# Reshaping a nanobody against a Verrucomicrobiota cupin

The starting design was a 119-residue nanobody that sat against a cupin type-2 domain-containing protein from Verrucomicrobiota, making contact through all three CDR loops. Every structure and binding outcome here was computed, and none was measured.

Target: MDIVNIDQAEPFRTKDGSEIRELLAHRNSSIRSQSLAEARIPIGGSTMEHYHTKAEEIYYITHGTGRMKIGQAERDVRPGDAIAIPPGQAHKLWNTGEELLRLLCCCAPAYEHDDTIITELGQA

Starting nanobody: QVKLQESGGGLVQPGGSLRLSCASSVPLSGFNLFGWYRQAPGKQRELVAGINLLGKTKYADSVKGRFTISRDDAKNTVFLQMNSLTTEDTAVYYCNALRFYHIPSSDYWGQGTQVTVSS

Backbone model:
């Protein structure tokens, strides 16, 4: 039985303080067709704009508030929101709140680096 | 153990050209984004140019039309061609490689190469 508690998962951490935790994927479980990770974005932080060539993605906001952009559309997001992100759609998420923004990231097929195209080339 | 090694810096007169190289110890396809950054004395490090997995590029406004970023996957090398140099281009230039997992998950930096533009 493959069970990963988020408190036991080792984060990948960036220099702006964002964290990503791989919870379940083909690398650490019997799951093959999808992946689940948690992202944490500090106050004033954001993702980089990107899209996936194959994967569709769901973001589920668990804590904090933000602004989500997909293509030309922008919407505020809050805990309990589920966000559908089709393949090929450039997207970016900002933390616009006063606390850590936490969300689950589900990809099908599972997340792969070579499936991910960064479109925001001028920001580190 | 990813290593990035810059080369090609040096002293050049205004109006001259230099070509910087960033050799990677691993295939370039293992990263989502490469960038050249520079830091002049007393200033913050700034992005100069970037190139993604598909070869799409972007440039800082101050270098557009003068600098060209490129990649050669067979040689595991990223280049920065710098033309029409001015004294304001004097800086240490750094190569950066980024791996992305929903957020930037790892980045790698070279040691830097000095570019000095003076008459």
């Amino acid at each position: 039985m493959d069970i990963v508690n988020i408190d036991q998962a080792e984060p990948f951490r960036t220099k702006d303080g964002s964290e990503i935790r791989e919870l379940l994927a083909h690398r650490n479980s019997s799951i093959r067709s999808q992946s689940l990770a948690e992202a944490r974005i500090p106050i004033g932080g954001s993702t980089m704009e990107h899209y996936h060539t194959k994967a569709e993605e769901i973001y589920y906001i668990t804590h904090g508030t933000g602004r989500m952009k997909i293509g030309q559309a922008e919407r505020d997001v809050r805990p309990g929101d589920a966000i559908a992100i089709p393949p090929g759609q450039a997207h970016k998420l900002w933390n616009t709140g006063e606390e850590l923004l936490r969300l689950l990231c589900c990809c099908a097929p599972a997340y792969e680096h070579d499936d991910t195209i960064i479109t925001e080339l001028g920001q580190a | 153990q990813v290593k990035l090694q810059e080369s090609g810096g040096g002293l050049v007169q205004p109006g001259g050209s230099l070509r910087l190289s960033c050799a990677s110890s691993v295939p370039l396809s293992g990263f989502n984004l490469f960038g050249w950054y520079r830091q002049a004395p007393g200033k913050q490090r700034e992005l100069v140019a970037g190139i993604n997995l598909l070869g799409k590029t972007k440039y800082a406004d101050s270098v557009k039309g003068r600098f060209t970023i490129s990649r050669d996957d067979a040689k595991n090398t990223v280049f920065l061609q710098m033309n029409s140099l001015t004294t304001e281009d004097t800086a240490v230039y750094y190569c950066n490689a980024l791996r992305f997992y929903h957020i930037p998950s790892s980045d790698y930096w070279g040691q830097g190469t000095q570019v000095t533009v003076s008459s």

Numbering is sequential along each chain, with no antibody scheme applied. The binder's CDR3 supplied most of the contacts, with F100 through S105 lying across the target's strands and beside its Y111. In CDR1 and CDR2, N32 and N52 hydrogen-bonded to the backbone of the target's C-terminal stretch, while L33, L53 and L54 rested against its I117 or I118.

## The backbone bonds and CDR3

The first variant combined L33M, N52Y and I103V, and predicted binding was sharply reduced. No reliable pose emerged, so the new contacts were unknown. N52 had bonded to the backbone of target I118, which a bulky tyrosine would probably struggle to reproduce, but the other swaps also altered contacting residues.

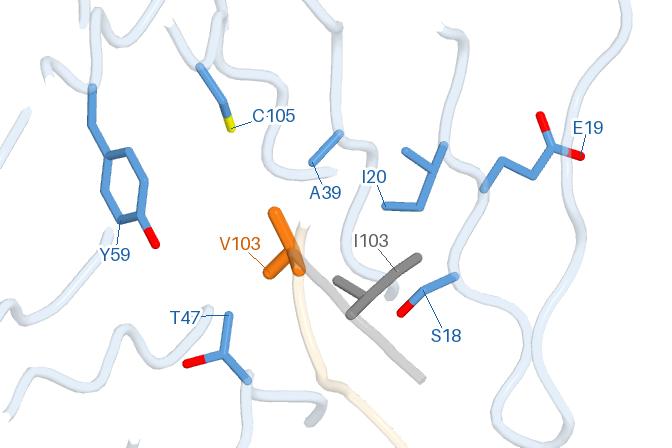
I103V near target S18, I20, A39 and T47, with the old side chain gray, the new one orange and target residues blue. Only one of the repeated predictions is pictured each time, with dashes for its possible hydrogen bonds; the text follows the consensus of the predictions, so the two can differ.

T57N with F100N was predicted to be very damaging, and the complex could not be placed with confidence. Binder T57 had no consistent contact, whereas F100 had nestled among target M48, H50, T116 and I118. Putting a small polar amide on that largely nonpolar surface was the likelier problem.

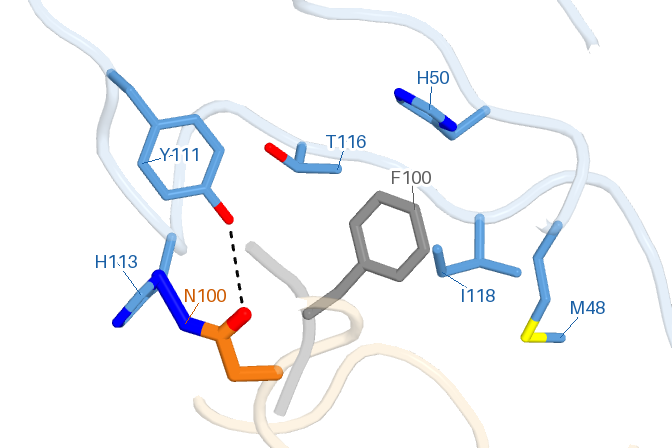
F100N with target M48, H50, T116 and I118.

With S105K and D107P, the modelled interaction got weaker and the pose became uncertain. Binder S105 had touched target F12, and D107 had grazed target K15. Adding a positive charge and removing a negative one near that lysine may have been unfavorable, and proline could have strained the loop.

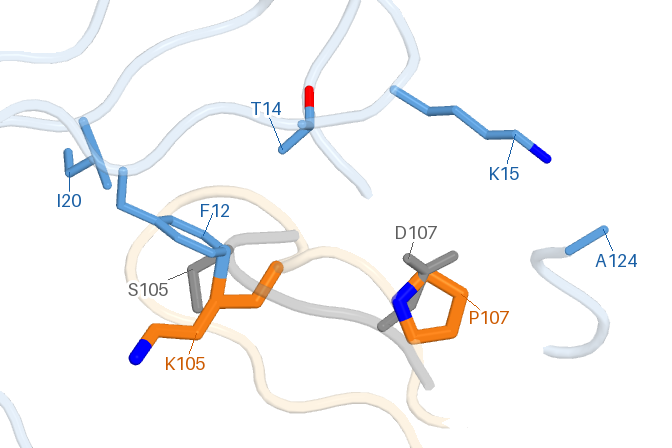
S105K and D107P near target F12, T14 and K15.

N32S, F100W and D107L together were far inferior by the score, again without a dependable pose. Serine may have been too short for N32's bonds to the backbone of target H113 and T116, and tryptophan may have fitted poorly in F100's place. The starting design remained the best so far.

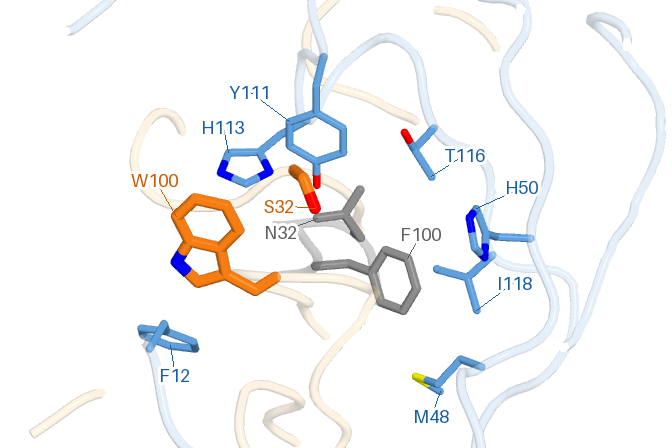
F100W and N32S with target M48, H50, H113, T116 and I118.

The variant carrying F100M and H102Y was predicted to bind much more tightly. M100 stayed against target H50, T116 and I118 and kept the backbone bond to Y111, though it lost M48 and the bond to H113. Y102 traded histidine's bond to target E57 for bonds to E22 and S35, and picked up A37 and C107. Binder I103 also shifted toward target A39 and I41.

Tyrosine's longer reach and hydroxyl plausibly suited this mixed polar and nonpolar site, with flexible methionine accommodating it, although neither swap was tested alone. Both were carried forward.

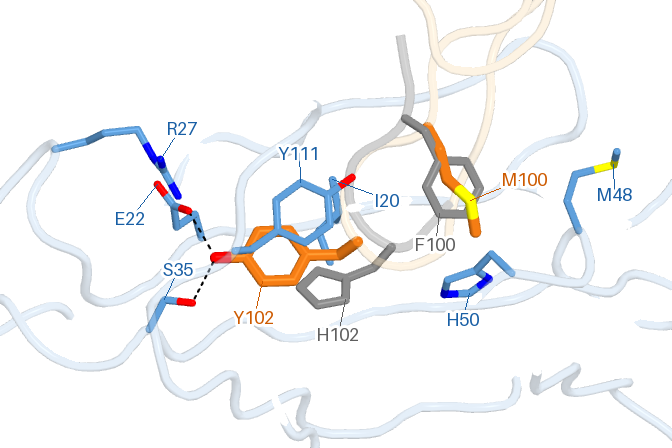
H102Y and F100M with target E22, S35, M48, H50 and Y111.

Adding Y101F, I103T and S105T was predicted to be advantageous. Binder Y101 had already lost its original hydrogen bond to target E22, so its hydroxyl was probably dispensable, and F101 lay against I20, E22 and Y111. T103 kept only target A39 and T47 from isoleucine's wider footprint, while T105 made firmer contact with M48. The contacts did not clearly explain the gain. This became the best design so far.

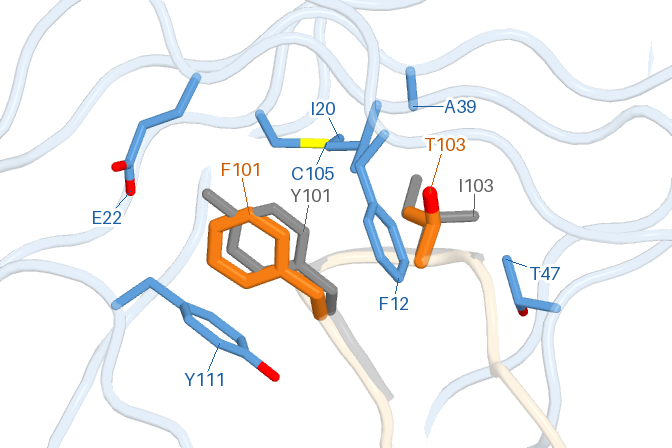
I103T and Y101F with target I20, E22, A39, T47 and Y111.

## The flanks of the interface

Predicted binding was reduced by S29T plus T105M. Binder T29 kept the backbone bond to target H113, and M105 still met target M48, so the longer chain found no new partner. Binder T103 lost target A39, perhaps because CDR3 shifted. Neither swap was kept.

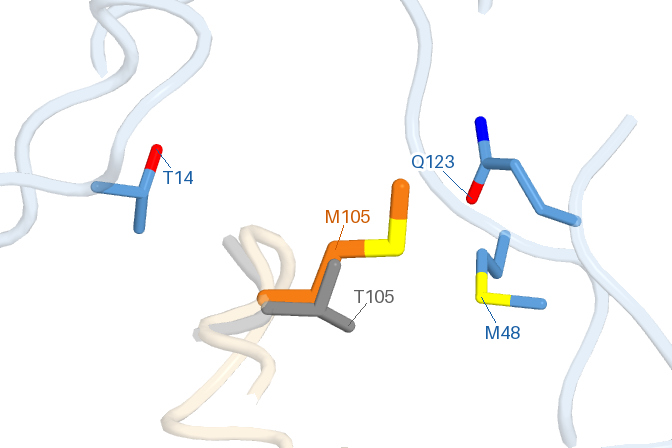
T105M with target T14, M48 and Q123.

L54N and K58T left predicted binding essentially unchanged. Binder N54 still rested on target I117. The shorter T58 lost lysine's bond to the backbone of target G122 and only brushed L121, but binder Y37 bonded to G122 instead, which may have compensated. The best design so far stood.

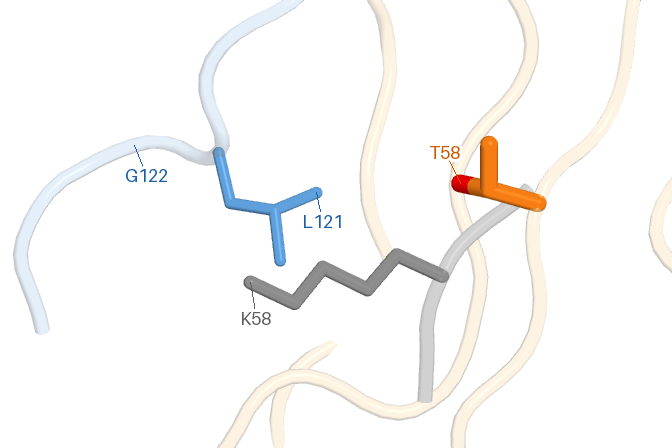
K58T beside target L121 and G122.

The combination K56F, L98F and T103H was predicted to bind far more weakly and was dropped. Binder position 56 remained peripheral, and F98 gave up leucine's contact with target M48. H103 left target A39 for T14, S18 and I20 and gained a bond to D16, while binder Y102 lost target C107. The larger rings at 98 and 103 may have unsettled CDR3 more than a new hydrogen bond could repay.

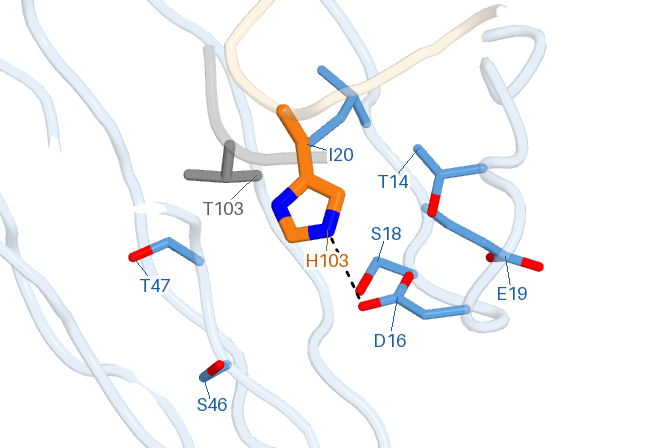
T103H with target T14, D16, S18, I20 and T47.

## Around the target's Y111 and H113

G30L, M100W and D107Q made the modelled interaction much weaker, so they were set aside. Binder L30, like glycine, hardly met target H113. W100 reached target M48 and still bonded to Y111, but through its side chain instead of its backbone. Binder L98 lost M48 and R99 lost its bond to H113, suggesting that the large ring displaced its neighbors. Q107 also gave up the salt bridge that D107 had by then formed with target K15, another possible cause.

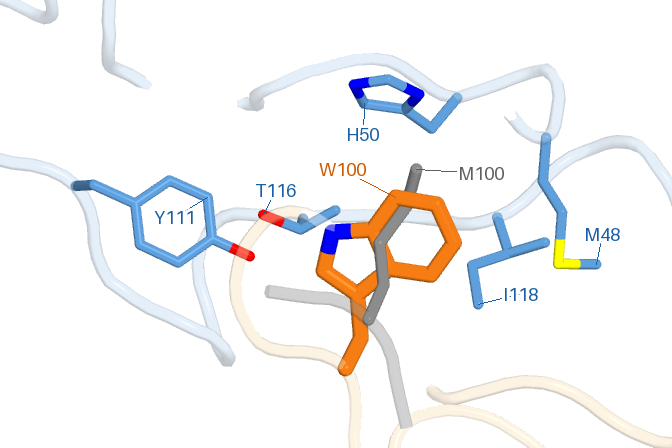
M100W with target M48, H50, Y111, T116 and I118.

Next came N32A, M100N and F101V, which were predicted to be severely damaging and gave no trustworthy pose. Alanine could not make N32's side-chain bonds, asparagine offered less nonpolar surface than M100, and valine lacked the ring that had lain against target Y111. Any of these could have mattered, and none was kept.

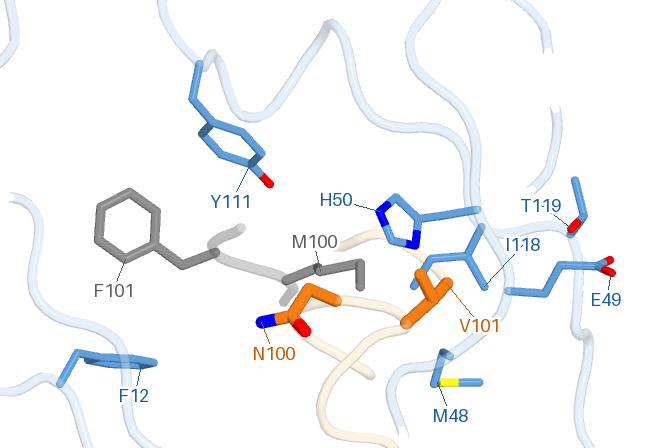
F101V and M100N, with the variant laid onto the earlier design's pose, near target F12, M48, H50 and Y111.

## The target's I117 and the strands under CDR3

S29A with L54R was predicted to be tolerated, though it did not displace the best design so far. Binder A29 lost the backbone bond to target H113, and R54 still leaned on target I117. Since leucine, asparagine and arginine all kept that contact, position 54 was probably exposed enough to accept varied chemistry.

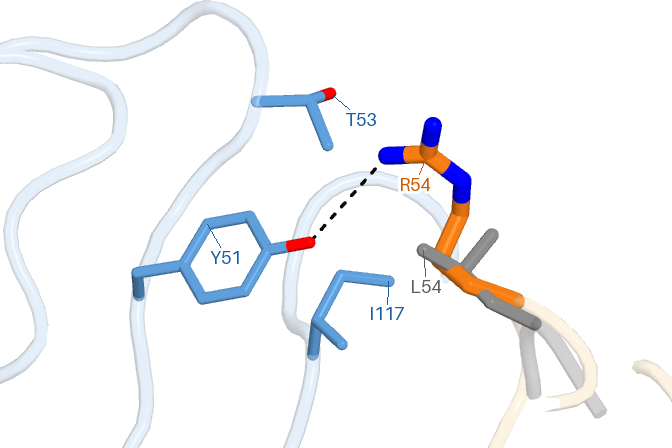
L54R with target Y51, T53 and I117.

Predicted binding fell steeply with N32V and P104D, and both were discarded. Binder V32 touched target T116 and I118 but made none of asparagine's hydrogen bonds, and nearby S29 and L33 lost contacts too. D104 exchanged target T14 for S18 and placed a charge against nonpolar I20. Either the lost bonds or that charge could have been costly.

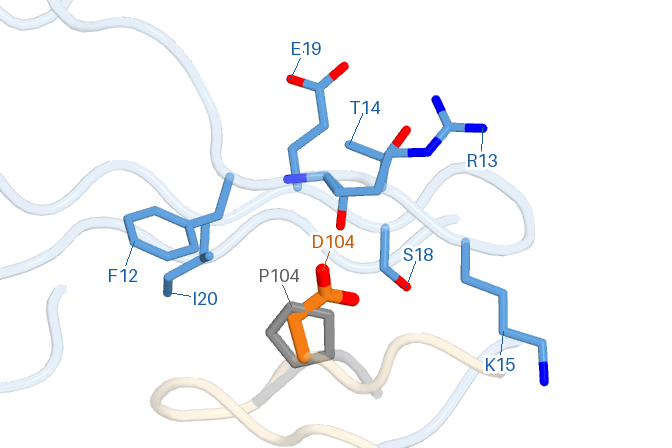
P104D with target T14, S18, E19 and I20.

A variant with N52S, T57Q and F101V was markedly inferior by the score and went no further. Binder S52 lost the bond to the backbone of target I118, and Q57 lost a marginal touch on L121. V101 kept target I20 and gained F12 but no longer reached E22 or Y111. Shortening 52 and 101 thus removed contacts at two separate sites, which probably accounted for the drop.

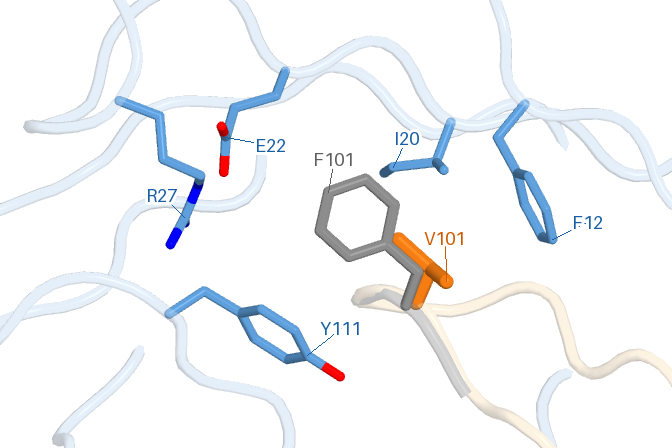
F101V with target F12, I20, E22 and Y111.

With G30D, L54V and P104A, predicted binding was improved, and all three were kept. Binder D30 only skimmed target H113, V54 stayed on I117, and A104 kept I20 while losing T14. Elsewhere, binder Y102 gained target C105 and Y37 bonded to the backbone of Q123. Replacing proline with a small neutral residue may have let CDR3 settle, but the swaps' own contacts explained little.

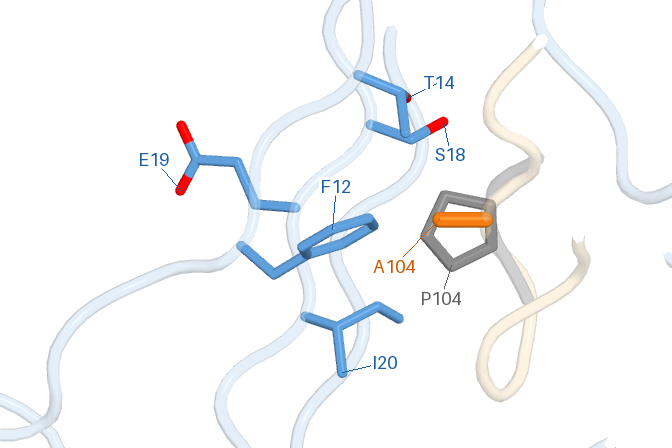
P104A with target F12, T14, S18 and I20.

## What this target wants from a binder

That last variant was the best overall. It had a confidently modelled interface and was predicted to bind much more tightly than the start, carrying G30D, L54V, F100M, Y101F, H102Y, I103T, P104A and S105T.

Final nanobody: QVKLQESGGGLVQPGGSLRLSCASSVPLSDFNLFGWYRQAPGKQRELVAGINLVGKTKYADSVKGRFTISRDDAKNTVFLQMNSLTTEDTAVYYCNALRMFYTATSDYWGQGTQVTVSS

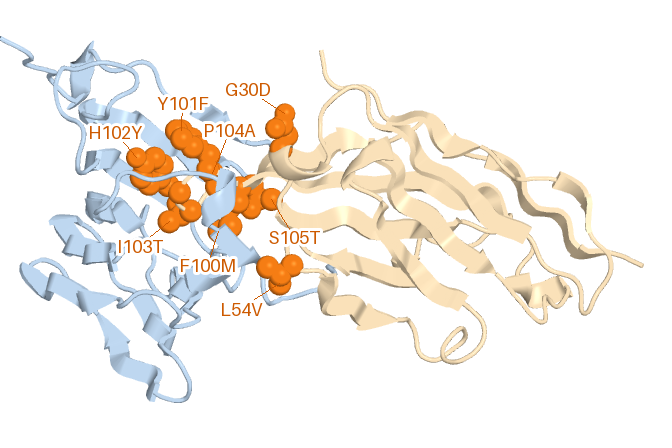
The whole final complex, with the target pale blue, the binder pale orange and the side chains that differ from the start as orange spheres.

Because swaps always came in groups, preferences at single positions are inferences. The predictions favor an interface centered on binder positions 100 to 102. That means a flexible nonpolar methionine at 100 against target H50, T116 and I118, an aromatic ring at 101 against I20 and Y111, and a tyrosine at 102 that can bond to E22 and S35. Compact, uncharged residues suit binder positions 103 to 105, with leucine at 98 against target M48.

They also favor keeping binder N32 and N52, whose amides bond to the target's backbone, and D107 near target K15. Binder position 54 appears permissive, and the contacts at 29 and 58 seem dispensable. The swaps to avoid, on this evidence, are replacing either of those asparagines, asparagine or tryptophan at 100, valine at 101, and bulky or charged residues at 103 to 105.